Interviewer: A leucine near the end of a target helix is surrounded by nanobody side chains. What are we looking at?

The target, an antitoxin Xre/MbcA/ParS-like toxin-binding domain-containing protein: MAWTLTVDRVIAPRDAASLRDPLPLLERLQRAFGQRAVSRLLDVGAGTVANWMSGKRSMSAPMIKRVIDLHDVFSRALQIYEPQVVVDWLLGNDRYLDGRRPIDVLVLEGAGPLVEALDGHASLGYP

The starting nanobody: DVQLVESGGGLVQPGGSLRLSCAASESLSEDSPVAWYRQGPGEQRELVAVIYHGGIIRYADSVKGRFTISRDNAKNMVYLLMSNLRPEDTAVYYCNRGKNSPWGQGTQVTVSS

In silico complex, binder last:
């Protein structure tokens, strides 16, 4: 088994804290993972993401929080995994989460359990 | 969006029981996770219980062993059976499909002697 940590994919805590506007965070997610993956993770159409980025539509408060939470999880996960592995993990089932989908846990319980799962992955060297 | 409406709250003595209901405007049998949250006076809203796809259930430590979440897909209902209630369980209770979904009005539970 192999793993790769790329420092260039780590989003610094100051950048996350200073970027309360969700659009810069969404742009970073899109650059790292592509619009298609971001649309799947946010469960919206590809046109919706584009309309948010262009300013033609505003994001709802729940969606803003989801983008912020997702960005935080990605910042941590990219210390361990390549972007595609992170996407596959979020949309798949995680044994450390008792078979739950990480994306569902993020939405319902918040980022904490995912951070704990990622700590477990780092100890075992795989998702 | 599926609208969720809470009901079943009320005034109850310590040690008592209540069953809260979460009614959906359309089917929840499409395997959407549903959670119960509560917010006490001057407190932040906190997770109480959640039921995931496949029937996987999680509880907050403060209610584990006393509360039971369940789902009736035929009736589009999710329930929270609360037993052995304590004054600290006093709160407005909300059901929701996630922290980022619109909140309902909630249902007040008051545990008082």
């Amino acid at each position: 088994m192999a793993w790769t940590l790329t420092v260039d994919r780590v989003i610094a805590p100051r950048d996350a804290a200073s970027l309360r506007d969700p659009l810069p965070l969404l742009e970073r997610l899109q650059r790292a993972f592509g619009q298609r993956a971001v649309s799947r993770l946010l469960d919206v159409g590809a046109g919706t993401v584009a309309n948010w980025m262009s300013g033609k539509r505003s994001m709802s408060a729940p969606m803003i929080k989801r983008v912020i939470d997702l960005h935080d999880v990605f910042s941590r996960a990219l210390q361990i995994y390549e972007p595609q592995v992170v996407v596959d993990w979020l949309l798949g089932n995680d044994r450390y989460l008792d078979g739950r989908r990480p994306i569902d846990v993020l939405v319902l319980e918040g980022a904490g359990p995912l951070v704990e799962a990622l700590d477990g992955h780092a100890s075992l060297g795989y998702p | 969006d599926v609208q969720l409406v809470e009901s079943g709250g009320g005034l109850v003595q310590p040690g008592g029981s209540l069953r809260l209901s979460c009614a959906a405007s359309e089917s929840l049998s499409e395997d959407s996770p549903v959670a119960w949250y509560r917010q006490g006076p001057g407190e932040q809203r906190e997770l109480v219980a959640v039921i995931y796809h496949g029937g996987i259930i999680r509880y907050a430590d403060s209610v584990k062993g006393r509360f039971t979440i369940s789902r009736d897909n035929a009736k589009n209902m999710v329930y929270l059976l609360m037993s052995n209630l304590r004054p600290e369980d006093t709160a407005v209770y909300y059901c929701n499909r996630g922290k980022n979904s619109p909140w309902g009005q909630g249902t007040q539970v008051t545990v008082s002697s």

Designer: That is target Leu108, numbering straight along each chain, without an antibody scheme. The binder's Pro33, Val50 and Tyr52 lie against it, and binder Tyr37 hydrogen-bonds to its backbone. All structures and binding effects here are computed, not measured at the bench.

Interviewer: The first round makes Tyr52→Ile in the binder's CDR2. What happens?

Designer: It ranks worse. Tyrosine covers target Arg100, Asp104, Val105 and Leu108 and hydrogen-bonds to Glu109. Isoleucine has neither the ring nor the hydroxyl, which may be why no reliable pose emerges.

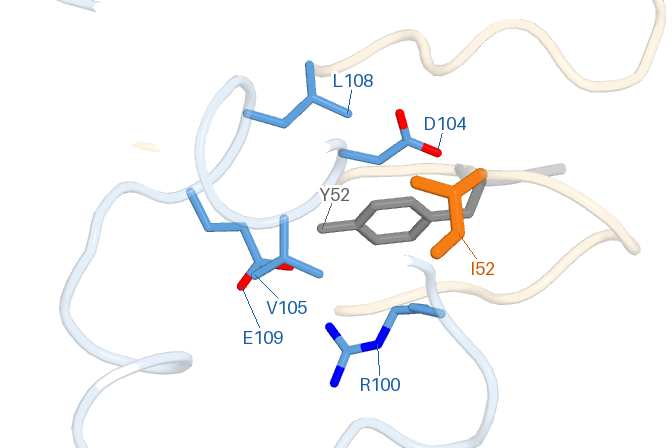
Tyr52→Ile overlaid on the earlier pose near target Arg100, Leu108 and Glu109, with the old side chain gray, the new one orange and target residues blue. Throughout, dashed lines are the polar contacts of just the one model drawn; only those that persist from model to model count as bonds in the text.

Interviewer: And Arg58→Asp in CDR2, with Arg97→Trp in CDR3?

Designer: Together they are expected to hurt. Binder Arg58 rests against target Arg100 despite their like charges, and Arg97 grazes target Val107 and Leu108. Reversing that charge sounds attractive, but the placement becomes uncertain and neither substitution can be singled out.

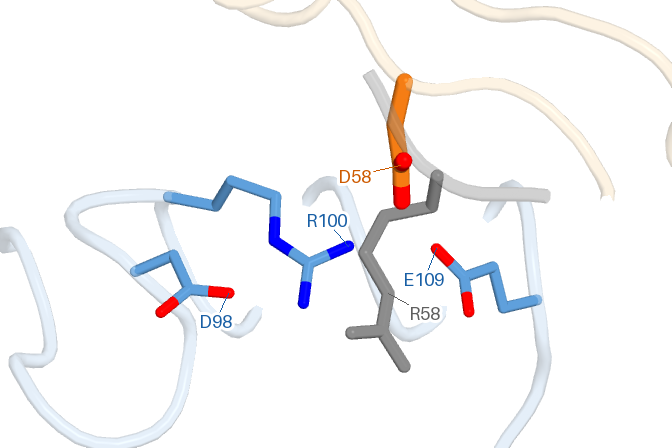
Arg58→Asp near target Asp98, Arg100 and Glu109.

Interviewer: What about Ile56→Val in CDR2?

Designer: It ranks about the same. The shorter side chain keeps target Arg100 but loses Gly99. Some CDR3 contacts also disappear, at no evident cost, and Ile56 stays.

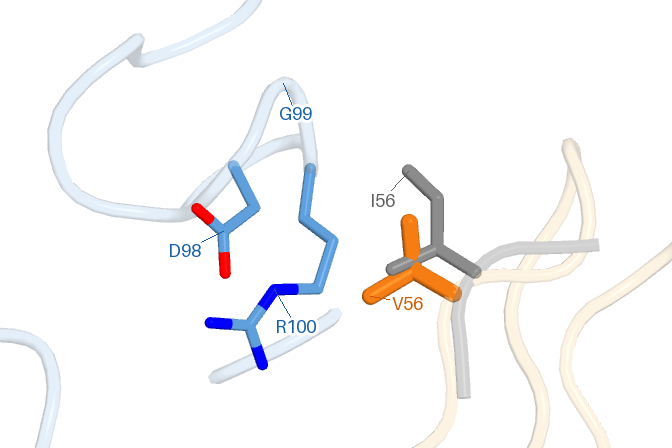
Ile56→Val beside target Gly99 and Arg100.

Interviewer: Ala35→Leu, in CDR1?

Designer: That is predicted to be damaging. Alanine only brushes target Leu108, and the leucine variant has no dependable pose. There may be little spare room here.

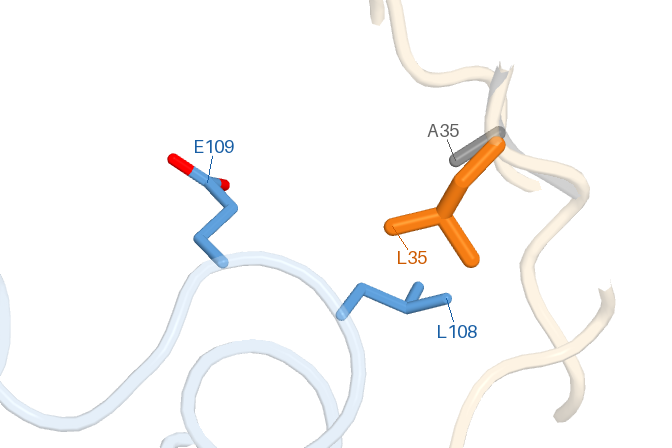
Ala35→Leu overlaid on the earlier pose near target Leu108 and Glu109.

Interviewer: How does Ala35→Phe fare with Asn100→Met in CDR3?

Designer: The pair ranks worse, with no trustworthy placement. Binder Asn100 touches target Pro62 and Arg66 and hydrogen-bonds to the Pro62 backbone, a bond methionine's side chain cannot supply. Crowding at position 35 could equally be responsible.

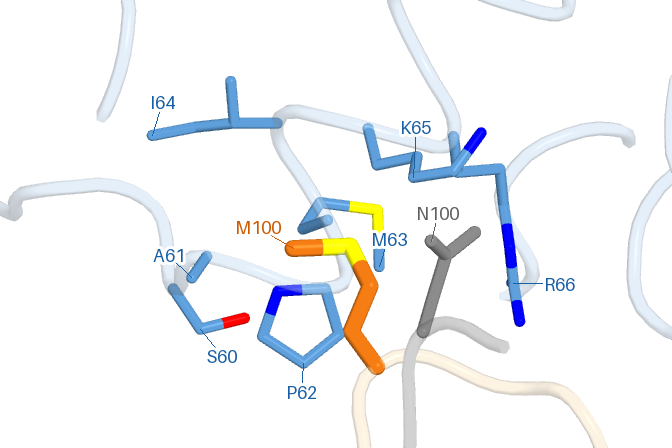
Asn100→Met overlaid on the earlier pose near target Pro62 and Arg66.

Interviewer: Tyr52→Trp?

Designer: This variant is predicted to bind more weakly. Tryptophan keeps an aromatic face but drops the hydroxyl that meets target Glu109. Its pose is too uncertain to show the cause.

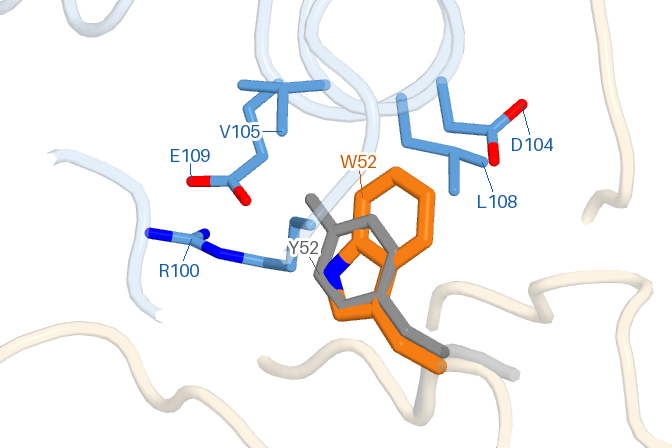
Tyr52→Trp overlaid on the earlier pose near target Val105, Leu108 and Glu109.

Interviewer: And Val50→Ile with Tyr52→Phe, both in CDR2?

Designer: They rank worse, so the starting sequence remains the best design so far. One adds bulk against target Leu108, and the other removes the hydrogen bond to Glu109. Without a credible pose, I cannot separate them.

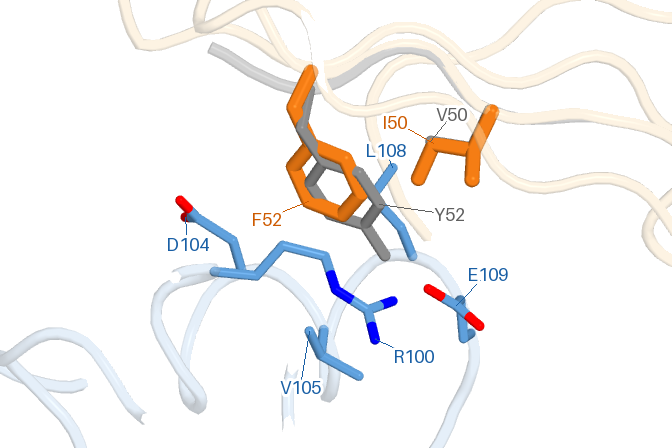
Val50→Ile and Tyr52→Phe overlaid on the earlier pose near target Leu108 and Glu109.

Interviewer: What does Asn100→Tyr do?

Designer: It is predicted to bind much more tightly and becomes the best design so far. The bond to target Pro62 goes, but tyrosine lies against Lys65, Arg66, Asp69 and Val107 and hydrogen-bonds to Asp69. A ring with a polar tip plausibly suits this patch, where long basic side chains offer packing surface beside an acid.

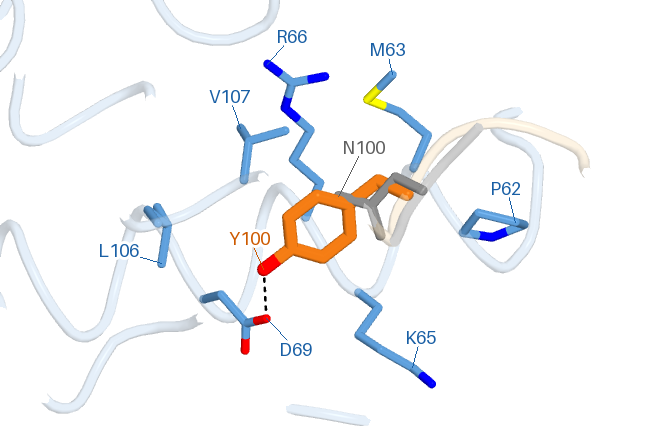
Asn100→Tyr among target Lys65, Arg66, Asp69 and Val107.

Interviewer: From there, Tyr100→Trp?

Designer: That ranks far worse. Of the tyrosine's target partners, tryptophan keeps only Arg66, and the Asp69 hydrogen bond is gone. The larger ring apparently cannot take the same seat.

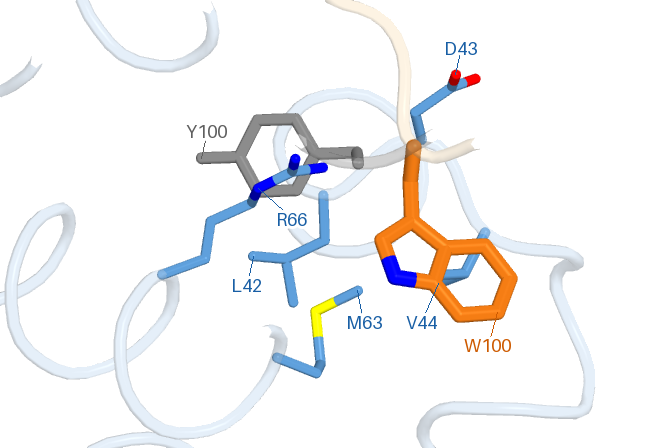
Tyr100→Trp near target Val44, Met63 and Arg66, with the old binder overlaid on the new pose.

Interviewer: Arg58→Lys?

Designer: It is predicted to be tolerated, with no clear gain, so arginine stays. Lysine also rests against target Arg100, preserving both the packing and the like-charge pairing.

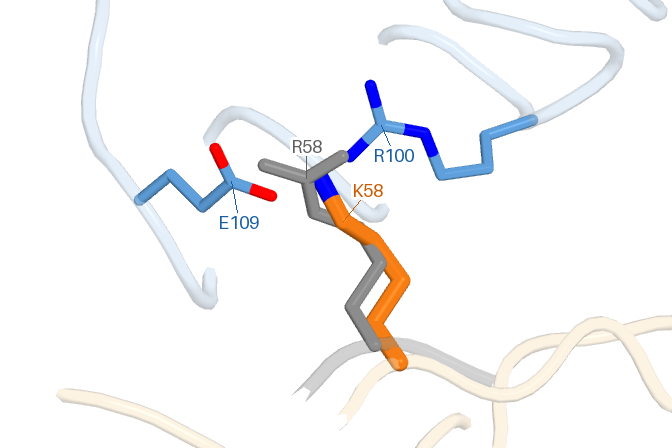
Arg58→Lys near target Arg100 and Glu109.

Interviewer: What about Val50→Ile with Tyr52→Leu?

Designer: They are expected to hurt badly. Ile50 still meets target Leu108, but Leu52 merely skims it, losing the tyrosine's other contacts. The binder shifts, gaining hydrogen bonds elsewhere while its Ile56 leaves target Gly99 and Arg100. Losing the ring is a plausible cause, though Ile50 may contribute.

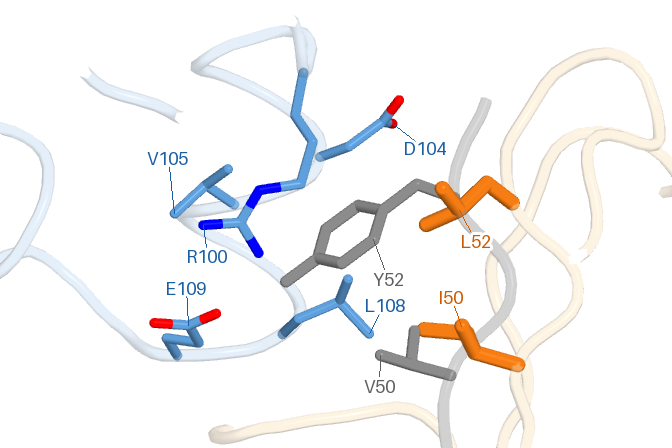
Val50→Ile and Tyr52→Leu near target Arg100, Val105 and Leu108.

Interviewer: Tyr100→Met?

Designer: Much weaker binding is predicted. Methionine makes only glancing contact with target Val44, Met63 and Arg66, and no hydrogen bond to Asp69. A flexible, nonpolar chain seems a poor replacement for tyrosine here.

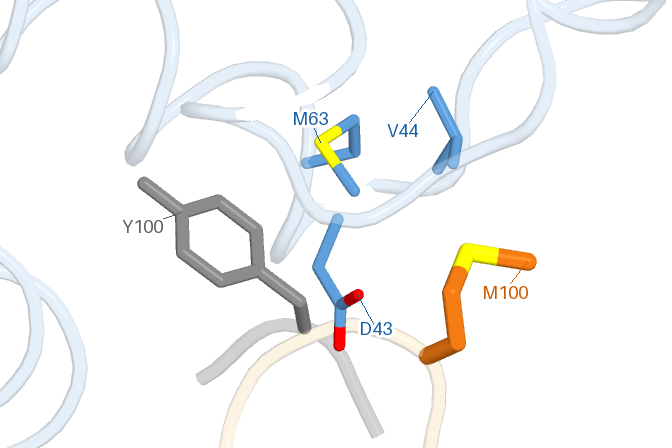
Tyr100→Met near target Val44 and Met63, with the old binder overlaid on the new pose.

Interviewer: And Val50→Thr with Tyr52→Trp?

Designer: This pair ranks better and is carried forward. Thr50 eases away from target Leu108, while Trp52 spreads across Arg100, Asp104, Val105, Leu108 and Glu109, without the old hydrogen bond. Binder Lys99 also gains a salt bridge to target Asp69. Tryptophan alone ranked worse earlier, so it may depend on Thr50, on the binder's Tyr100, or on both.

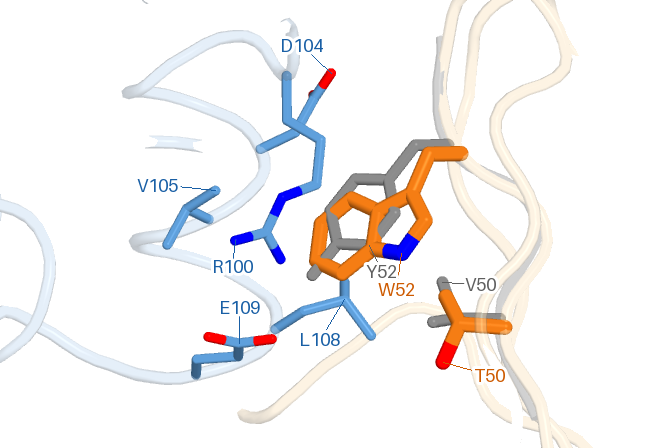
Val50→Thr and Tyr52→Trp near target Arg100, Val105, Leu108 and Glu109.

Interviewer: Next, Ile56→Val with Gly98→Leu in CDR3?

Designer: That is predicted to be very damaging, and no convincing pose is found. Binder Gly98 lightly touches target Val107 and Leu108, so leucine might crowd them or strain the loop. Valine was tolerated before, which casts suspicion on leucine, although that was in a different design.

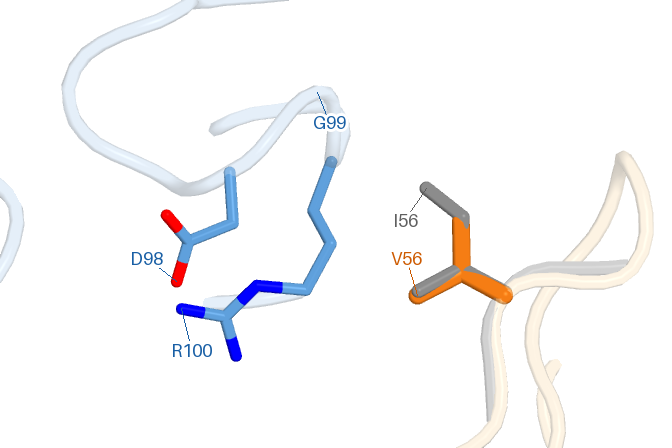
Ile56→Val overlaid on the earlier pose near target Gly99 and Arg100.

Interviewer: Ile56→Gln?

Designer: It ranks far worse, and its placement is unreliable. Isoleucine sits against target Gly99 and Arg100. Since valine was tolerated and glutamine is not, this position probably prefers a branched, nonpolar side chain.

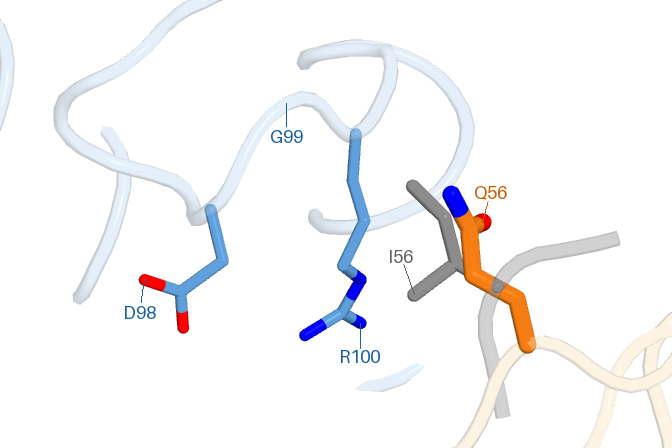
Ile56→Gln near target Gly99 and Arg100.

Interviewer: Gly98→His with Tyr100→Phe?

Designer: Expect those to hurt considerably. Histidine adds bulk near target Val107 and Leu108, while phenylalanine lacks the hydroxyl for Asp69. Either could matter, and the pose is too doubtful to decide.

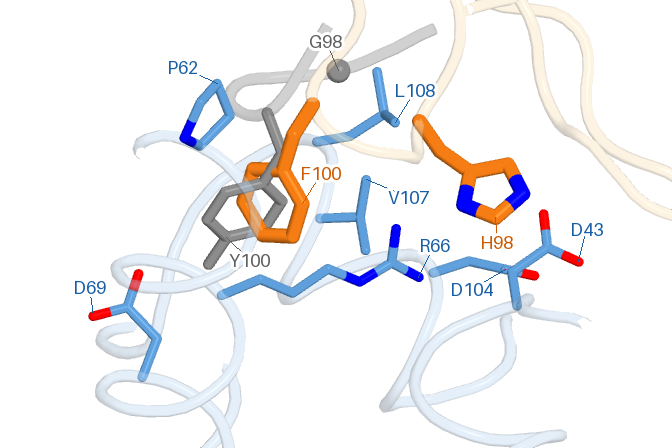
Gly98→His and Tyr100→Phe overlaid on the earlier pose near target Asp69, Val107 and Leu108.

Interviewer: What does Lys99→Arg do in CDR3?

Designer: It is predicted to be advantageous, giving a new best design so far. Arginine keeps the salt bridge to target Asp69 and the backbone hydrogen bond with Val107. It adds a hydrogen bond to the Leu106 backbone and lies along Val107 through Gly110. Its broad guanidinium group can serve several partners, which seems to outweigh the nearby positive charge of target Lys65.

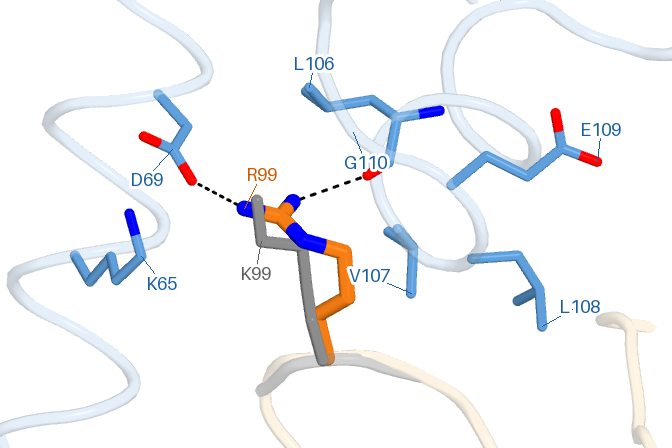
Lys99→Arg among target Lys65, Asp69, Leu106 and Val107.

Interviewer: And Arg99→Val?

Designer: That ranks far worse. Valine retains the backbone bond with target Val107 and touches Glu109, but loses the salt bridge and the Leu106 bond. Contacts elsewhere rearrange without compensating, suggesting that length and charge matter here.

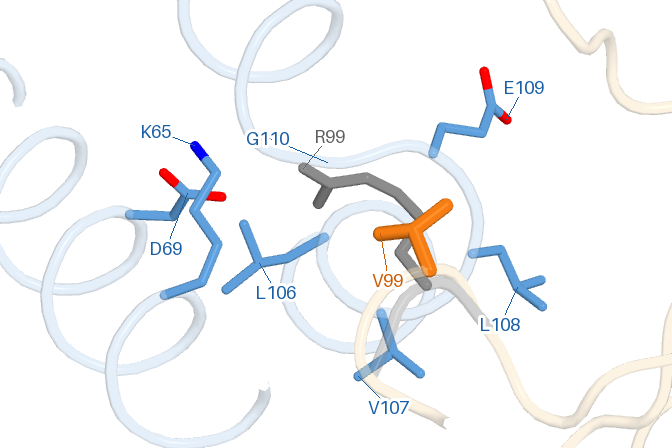
Arg99→Val near target Asp69, Val107 and Glu109.

Interviewer: Which design comes out on top?

Designer: The one carrying Val50→Thr, Tyr52→Trp, Lys99→Arg and Asn100→Tyr. It ranks far better than the start, and its interface is confidently predicted.

Its sequence: DVQLVESGGGLVQPGGSLRLSCAASESLSEDSPVAWYRQGPGEQRELVATIWHGGIIRYADSVKGRFTISRDNAKNMVYLLMSNLRPEDTAVYYCNRGRYSPWGQGTQVTVSS

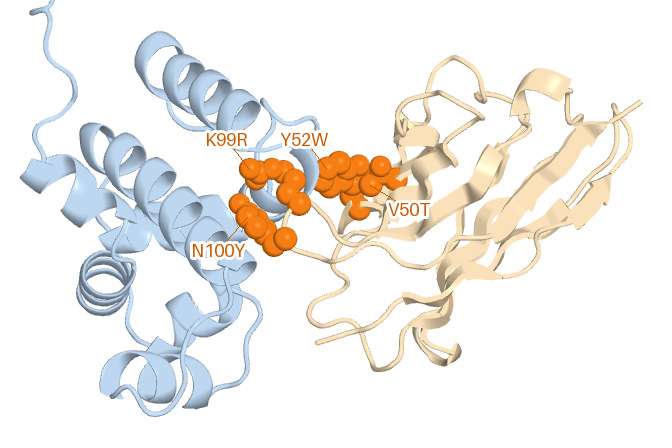
The whole final complex, with the target pale blue, the binder pale orange and side chains that differ from the start as orange spheres.

Interviewer: So what does this target want from a binder?

Designer: The predictions favor two well-covered patches. Around target Asp69 and Val107, they favor tyrosine at binder position 100, for its ring and hydrogen bond, and arginine at 99, for its salt bridge and backbone contacts. Across target Arg100, Val105 and Leu108, they favor a broad aromatic at 52, with tryptophan succeeding alongside Thr50 and Tyr100, and a branched, nonpolar residue at 56. Position 58 accepts arginine or lysine.

The final model also has salt bridges from binder Glu30 to target Arg40 and Arg101, from binder Arg58 to target Asp98, and from binder Arg97 to target Asp43, though no round isolates their value.

The predictions discourage aliphatic residues at binder position 52, glutamine at 56, valine at 99, and tryptophan or methionine at 100. They also favor keeping 35 and 98 small, although the evidence for 98 comes only from paired substitutions.